# Nanobody side chains at the helix and strands of CopZ

The only tyrosine in the target, the copper chaperone CopZ from Actinomycetota, sat in a loop in the middle of the binding site. To one side lay a helix carrying two aspartates and several small hydrophobic residues, and to the other lay two strands, each with an arginine.

Target sequence: MSTTTATTRTVLRAEGFSCPSCVTTIERRLGRLDGVTAVAVRFASARIEVEHDPQRVSVDDLVAAVASVGYAARPA

Starting nanobody: QLQLVESGGGLVQAGGSLRLSCTASGSYYGMGWFRQGPGKEREFVAYILDSSGKTYYADSVKGRFTISRDNAKNTLYLQMNSLKSEDTAVYYCAAVSAADYSAFVWGKGTRVTVSS

This is the structural model for those sequences.
Amino acid sequence: MSTTTATTRTVLRAEGFSCPSCVTTIERRLGRLDGVTAVAVRFASARIEVEHDPQRVSVDDLVAAVASVGYAARPA
Amino acid sequence: QLQLVESGGGLVQAGGSLRLSCTASGSYYGMGWFRQGPGKEREFVAYILDSSGKTYYADSVKGRFTISRDNAKNTLYLQMNSLKSEDTAVYYCAAVSAADYSAFVWGKGTRVTVSS
């Protein structure tokens, strides 16, 4: 049985990334959020995959965090 | 096509208030404000989601700035109170279209200068 405290996997579609450093920036910003357990940014397809506890960090919170580092994102 | 028209920028004394407006011609998933100060990178100010109305603020503006939206006018507002010299910047309205997953649509920016 996996340790799931109501975690869910969210995929965001982001604005096309202009450089590889944006991957690291987004991963760090999201990874610092309380309630995020995994982050994977897919540079070529402009997707952001996040595993999170939605009671601690909602999809809206993820979108806002990505916006805070300068990238548009929405649920895919 | 989604277009954003900003207004309300200007010169204001420190401690003063200013209200920015951004009128849009379409539907959005979310809208927000960013700013770019002299010699700085563009930074996040505030964001509001269309579906929930939930708002988000940068730590540097919490308690002083309020983002809001008037759905009937399709207009985003940023009420800026207790302005400081470090708030001097070009303020950009930005939106994500509700109809597709295109990138941010950006306004041309409106300059806010806070004098002491």

All structures and binding outcomes described here came from computation, and none was measured. Residues are numbered sequentially along each chain, without an antibody numbering scheme.

At the start, the binder's Leu49, Ser52, Lys54 and Tyr56 gathered around Asp60 and Asp61 of the target helix. Binder Phe104 lay against the target's lone tyrosine, Tyr71, while binder Tyr29 and Tyr101 both reached target Arg74.

## Both sides of the site

The first candidate combined Tyr101Leu with Phe104Tyr and scored far below the starting design. Binder Tyr101 had rested on target Arg13 and Arg74, and Phe104 on target Ala67, Tyr71 and Ala72. The variant could not be placed reliably. Taking a flat ring away from the arginines or adding a hydroxyl at a mostly nonpolar patch might each have done harm.

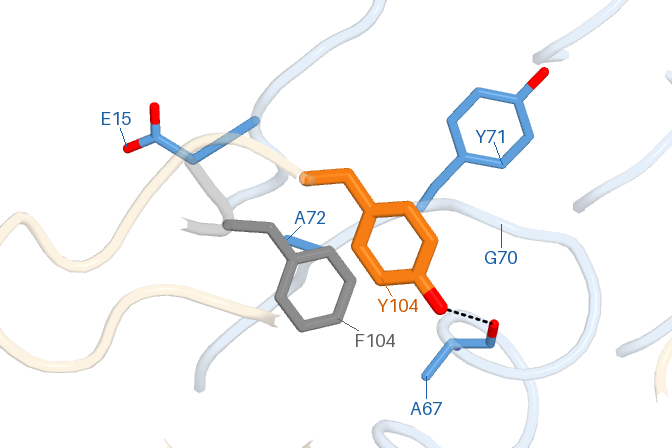
Phe104Tyr is shown with the old side chain in gray, the new one in orange, and target residues including Ala67, Tyr71 and Ala72 in blue. Each close-up shows one of several predicted models, with close polar atoms joined by dashes; the text goes by what most predictions agree on, which may be fewer bonds.

Leu49Arg with Tyr56Lys also scored far below the start. Binder Leu49 had leaned on target Asp60, while Tyr56 had hydrogen-bonded to the target's Asp60 backbone and Asp61 and covered Ala64. Positive charges might seem natural beside two aspartates, but no dependable binding arrangement emerged, suggesting that charge could not replace the shape of the original pair.

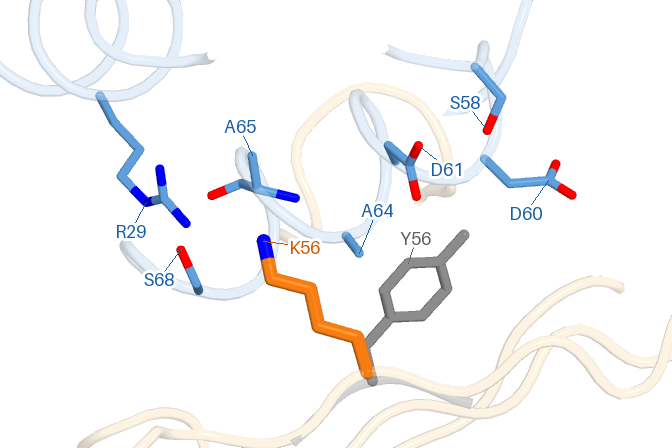
Tyr56Lys is overlaid on the earlier design's pose, near target Asp60, Asp61 and Ala64.

Tyr47Ile, tried alone, scored about level with the start and was not kept. The binder's tyrosine had made no consistent contact, and isoleucine only grazed target Ala64 and Ala67, so little appeared to be lost or gained.

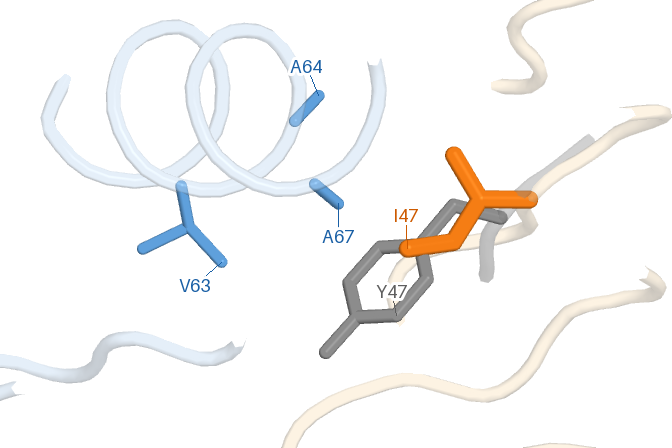
Tyr47Ile is shown beside target Val63, Ala64 and Ala67.

Next came Tyr56Arg and Ala103Gln, which together scored far below the start. The binder gave up both the Tyr56 ring on the helix and the small side chain against target Glu15, and its position became uncertain. Arginine can donate hydrogen bonds, but it may have been a poor substitute for a rigid ring that also covered the surface. The larger residue at 103 could equally have contributed.

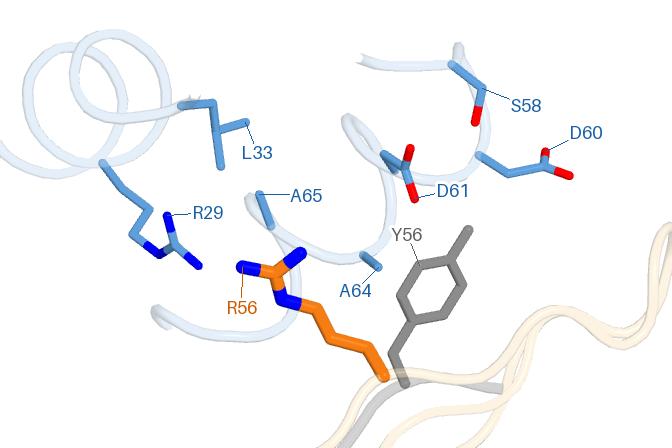
Tyr56Arg is shown with target residues including Asp60, Asp61 and Ala64.

## The CDR3 loop and the target strands

With Ala99Tyr, in the binder's third variable loop (CDR3), the design scored above the start and became the running best. Alanine had only brushed target Arg74, whereas the tyrosine residue hydrogen-bonded to it through its own backbone. Since that bond did not involve the ring, the side chain may have helped indirectly, by altering how the loop lay.

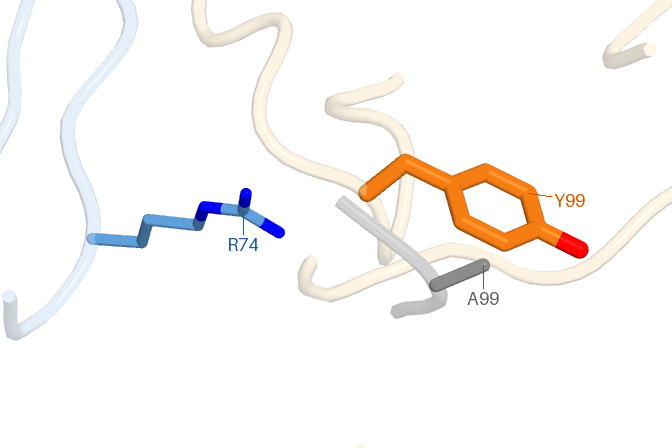
Ala99Tyr is shown next to target Arg74.

Adding Asp100Tyr and Ala103Gly gave a candidate that scored above the running best, and both changes were carried forward. Binder position 100 made only marginal contact with target Arg74 before and after. Position 103 skimmed target Ala72, and as glycine also Glu15. Elsewhere, binder Phe44 gained contact with target Ala67. The local contacts explained little, although glycine's flexibility might have let the loop settle differently.

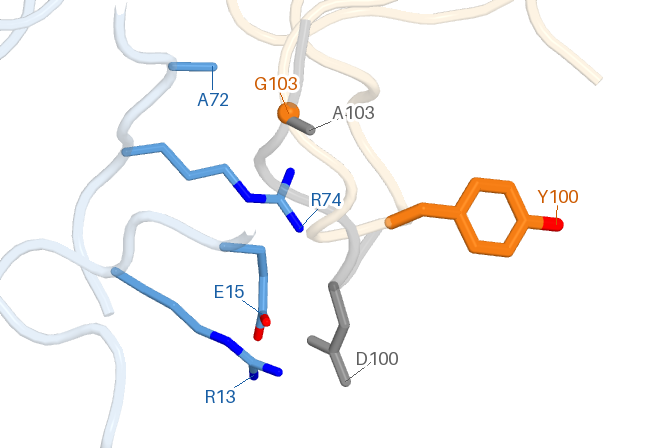
Ala103Gly and Asp100Tyr are shown with target Arg13, Glu15, Ala72 and Arg74.

## The face of the helix

The candidate carrying Gly30Ser and Leu49Phe scored above the running best and replaced it. Binder position 30 had no lasting contact in either form. At 49, leucine had reached only target Asp60, but phenylalanine spread over Asp60, Val63 and Ala64. Binder Tyr101 also gained contact with target Ala14 and a hydrogen bond to the Glu15 backbone, while binder Val96 left target Ala72. A broad ring over short hydrophobic side chains was a plausible source of the gain, though this pair did not isolate it.

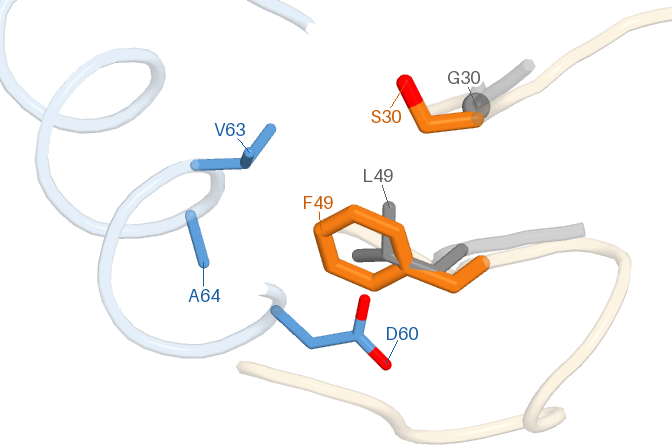
Leu49Phe and Gly30Ser are shown with target Asp60, Val63 and Ala64.

Tyr56Ile together with Phe104Tyr scored far below the new running best. Isoleucine retained target Ala64 but lost the contacts with both aspartates, including the hydrogen bonds to Asp61, which its side chain could not form. Binder Tyr104 stayed on target Tyr71 and Ala72 but lost Ala67, as did binder Phe44. Either end of the helix could have accounted for the drop.

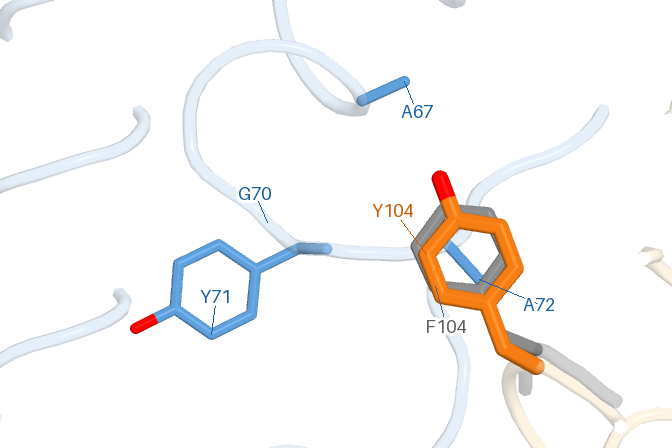
Phe104Tyr is shown against target Ala67, Gly70, Tyr71 and Ala72.

## Around the strand arginines

When Tyr29Gln was paired with Tyr99His, the design scored below the running best. Binder Tyr29 had spanned target Val63, Arg74 and Pro75, whereas glutamine hardly reached Arg74. Histidine lost the light touch that binder Tyr99 had on that arginine. The backbone of binder Tyr100 gained a hydrogen bond to it, but packing against target Ala14, Asp60 and Ala67 thinned elsewhere. Aromatic rings fit well against proline and arginine, so losing the ring at 29 was a likely cost.

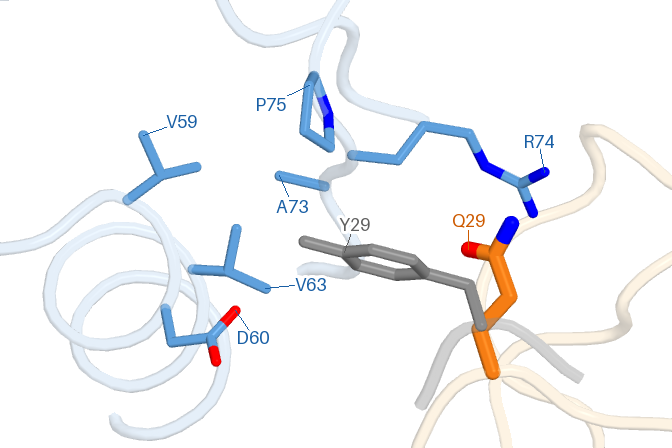
Tyr29Gln is shown with target residues including Val63, Arg74 and Pro75.

Ser51Arg with Tyr101Phe scored above the running best, and both were kept. Neither residue at binder position 51 engaged the target steadily. Phe101 lost the tyrosine's hydrogen bonds to the target backbone at Glu15 and Ala72, yet still lay against Arg13, Ala14, Glu15, Ala72 and Arg74, and added Ala73. Binder Tyr47 also gained contact with target Ala64. The ring at 101 seemed to matter more than its hydroxyl, although a longer-range effect of the new positive charge remained possible.

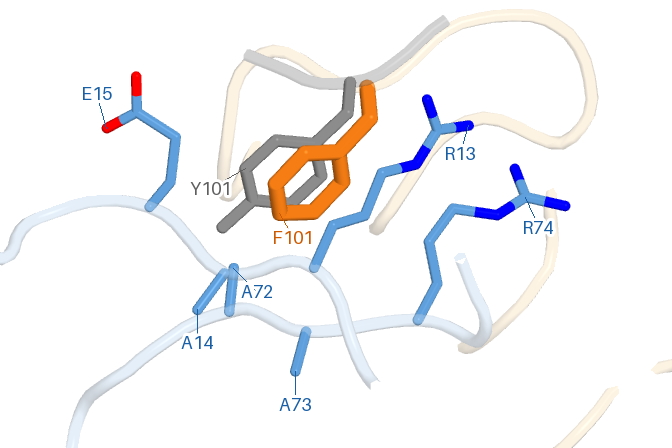
Tyr101Phe is shown among target Arg13, Ala14, Glu15, Ala72, Ala73 and Arg74.

## The helix and the loop that follows it

Combining Phe49Met and Phe104Pro produced a candidate that scored far below the running best. The binder lost one ring from target Asp60, Val63 and Ala64 and another from Ala67, Tyr71 and Ala72, and no trustworthy complex was predicted. Methionine is hydrophobic but flexible, while proline is small and restricts the backbone, so either could have spoiled the fit.

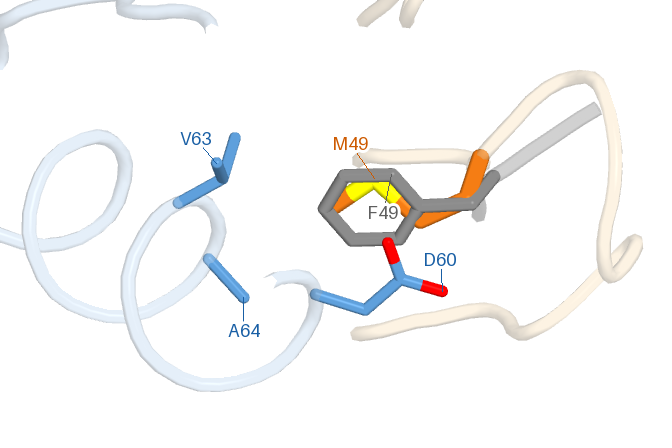
Phe49Met is shown beside target Asp60, Val63 and Ala64.

Ser52Leu plus Phe104Val likewise scored far below the running best. Binder Ser52 had hydrogen-bonded to target Asp60, which a leucine side chain cannot do, and valine was probably too short to cover the patch around target Tyr71. The variant's placement was too uncertain to check either idea.

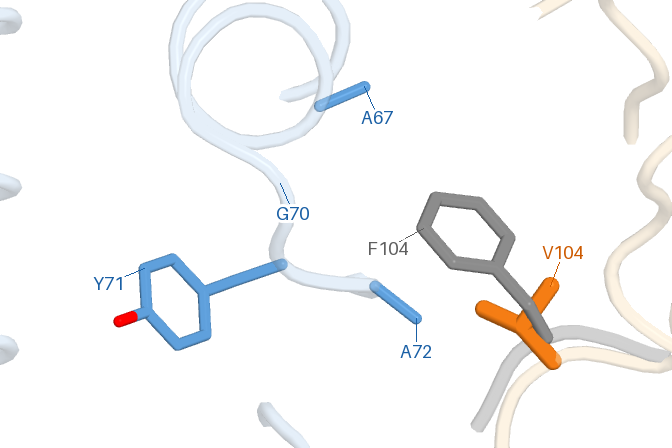
Phe104Val is overlaid on the earlier design's pose, with target Ala67, Gly70, Tyr71 and Ala72.

Phe49Leu and Gly103Ala restored two starting residues, and the result scored far below the running best. Leucine held target Asp60 and Val63 but not Ala64, and binder Tyr56 lost its contact with Asp60. Binder Ala103 now pressed on target Glu15, and binder Tyr29 regained target Val63, evidently without making up the difference. This supported the value of Phe49, Gly103 or both.

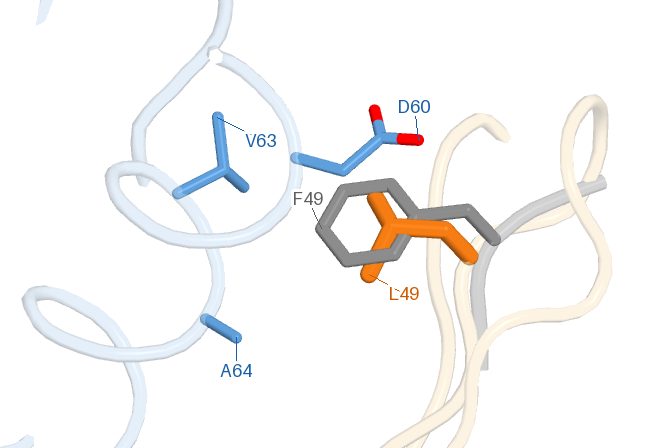
Phe49Leu is shown with target Asp60, Val63 and Ala64.

A candidate with Ser52Ile and Phe104Leu scored far below the running best. Again the binder lost its hydroxyl at target Asp60 along with its ring at target Tyr71, and it found no well-defined position. Staying hydrophobic at 104 did not save this pair, though the change at 52 might have been damaging enough alone.

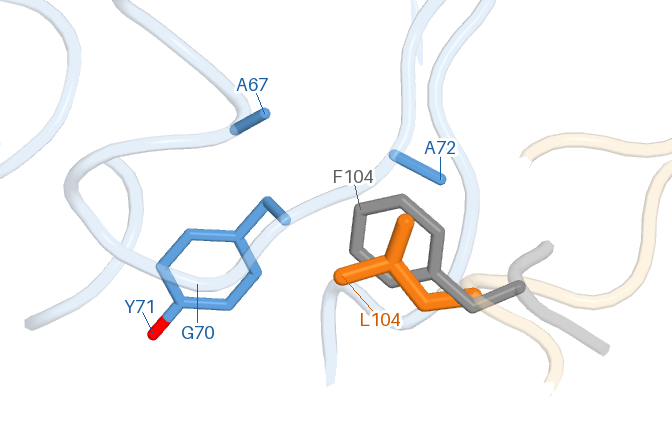
Phe104Leu is shown near target Ala67, Gly70, Tyr71 and Ala72.

On its own, Phe49Tyr scored far below the running best. The tyrosine formed hydrogen bonds to the target backbone at Asp60 and Ala64 and still lay on Asp60 and Val63. However, it no longer packed against Ala64, and binder Phe44 lost target Ala67. One added hydroxyl was responsible, perhaps because accommodating it shifted the ring off a close nonpolar fit. Extra hydrogen bonds did not mean better predicted binding here.

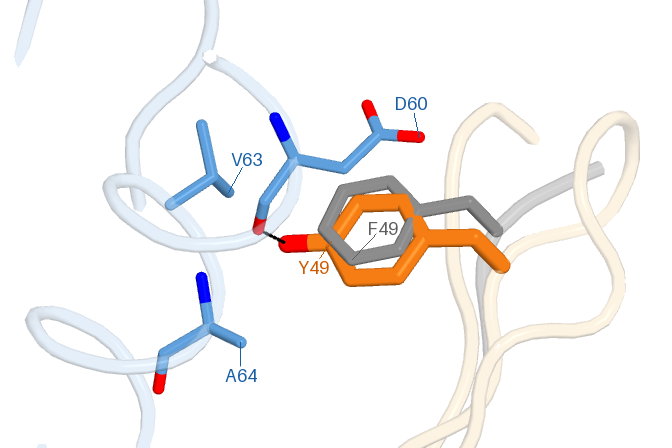
Phe49Tyr is shown against target Asp60, Val63 and Ala64.

## The last strand and the middle of the helix

Tyr29Leu accompanied by Gly103Asn scored far below the running best. Binder Tyr29 had rested on target Arg74 and Pro75, but leucine merely grazed the arginine. The binder's backbone gained hydrogen bonds from Asn103 to target Glu15 and from Tyr100 to target Arg74. Meanwhile binder Phe44, Tyr47 and Phe101 lost target Ala67, Ala64 and Ala72, respectively, suggesting a loosening across the interface that outweighed the new bonds.

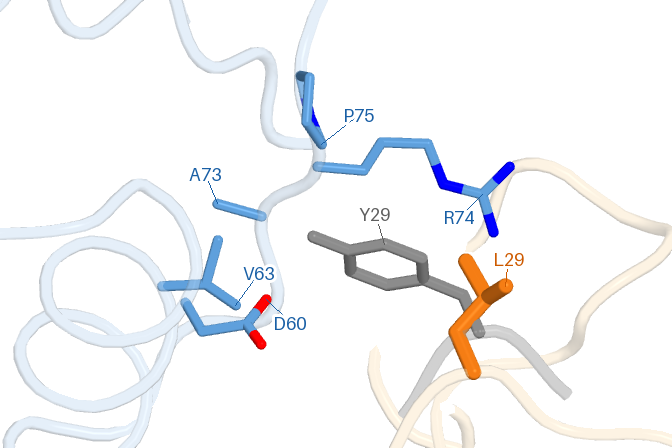
Tyr29Leu is shown with target residues including Ala73, Arg74 and Pro75.

With Tyr29Asp and Tyr47Glu, the design scored far below the running best. Binder Tyr29 had covered target Arg74 and Pro75, and Tyr47 by now sat on target Ala64 and Ala67. No reliable pose remained. Aspartate could in principle pair with the arginine, but losing both rings and placing a charge against alanines probably cost more.

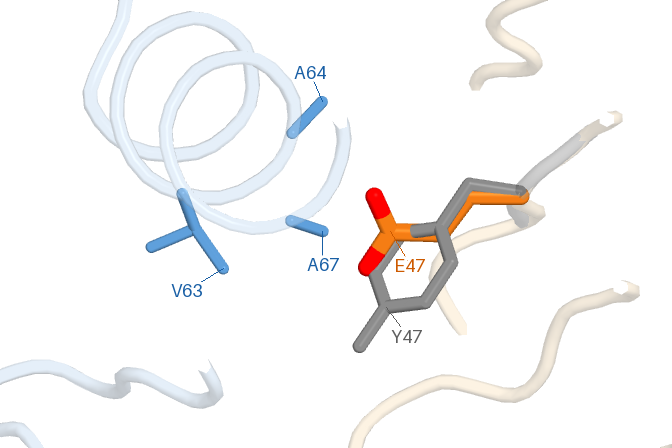
Tyr47Glu is overlaid on the earlier design's pose, beside target Val63, Ala64 and Ala67.

## The whole interface

The best design overall was the candidate that introduced Ser51Arg and Tyr101Phe, on top of Ala99Tyr, Asp100Tyr, Ala103Gly, Gly30Ser and Leu49Phe. It scored far above the start, and its interface was predicted with confidence.

Final sequence: QLQLVESGGGLVQAGGSLRLSCTASGSYYSMGWFRQGPGKEREFVAYIFDRSGKTYYADSVKGRFTISRDNAKNTLYLQMNSLKSEDTAVYYCAAVSAYYFSGFVWGKGTRVTVSS

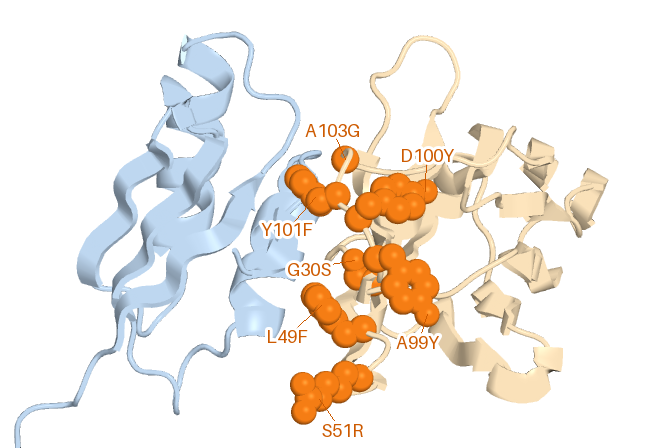
The final complex is shown with the target in pale blue, the binder in pale orange, and side chains that differ from the start as orange spheres.

The predictions favored aromatic rings spread over this target's small side chains and arginines. The clearest case was phenylalanine at binder position 49, over target Asp60, Val63 and Ala64. The favored design also placed Phe101 across the target strands, Phe104 on target Ala67, Tyr71 and Ala72, and Tyr29 on target Arg74 and Pro75. Binder Phe44 and Tyr47 covered more of the helix, although isoleucine had been tolerated at 47 early on. In CDR3, tyrosine was preferred to alanine at 99, and Tyr100 and Gly103 were favored as a pair.

At the acidic end of the helix, the predictions favored keeping the polar partners: binder Ser52 hydrogen-bonded to target Asp60, and binder Tyr56 both covered and hydrogen-bonded to target Asp61. Binder Lys54, never varied, added a salt bridge to that aspartate and a hydrogen bond to target Ser58.

The predictions argued against a hydroxyl at binder position 49, and against candidates that put aliphatic residues at 52, exchanged the rings at 29 or 56 for charged or other nonaromatic side chains, or replaced Phe104. Apart from the hydroxyl at 49, those warnings came from paired changes, so each position's share remained uncertain.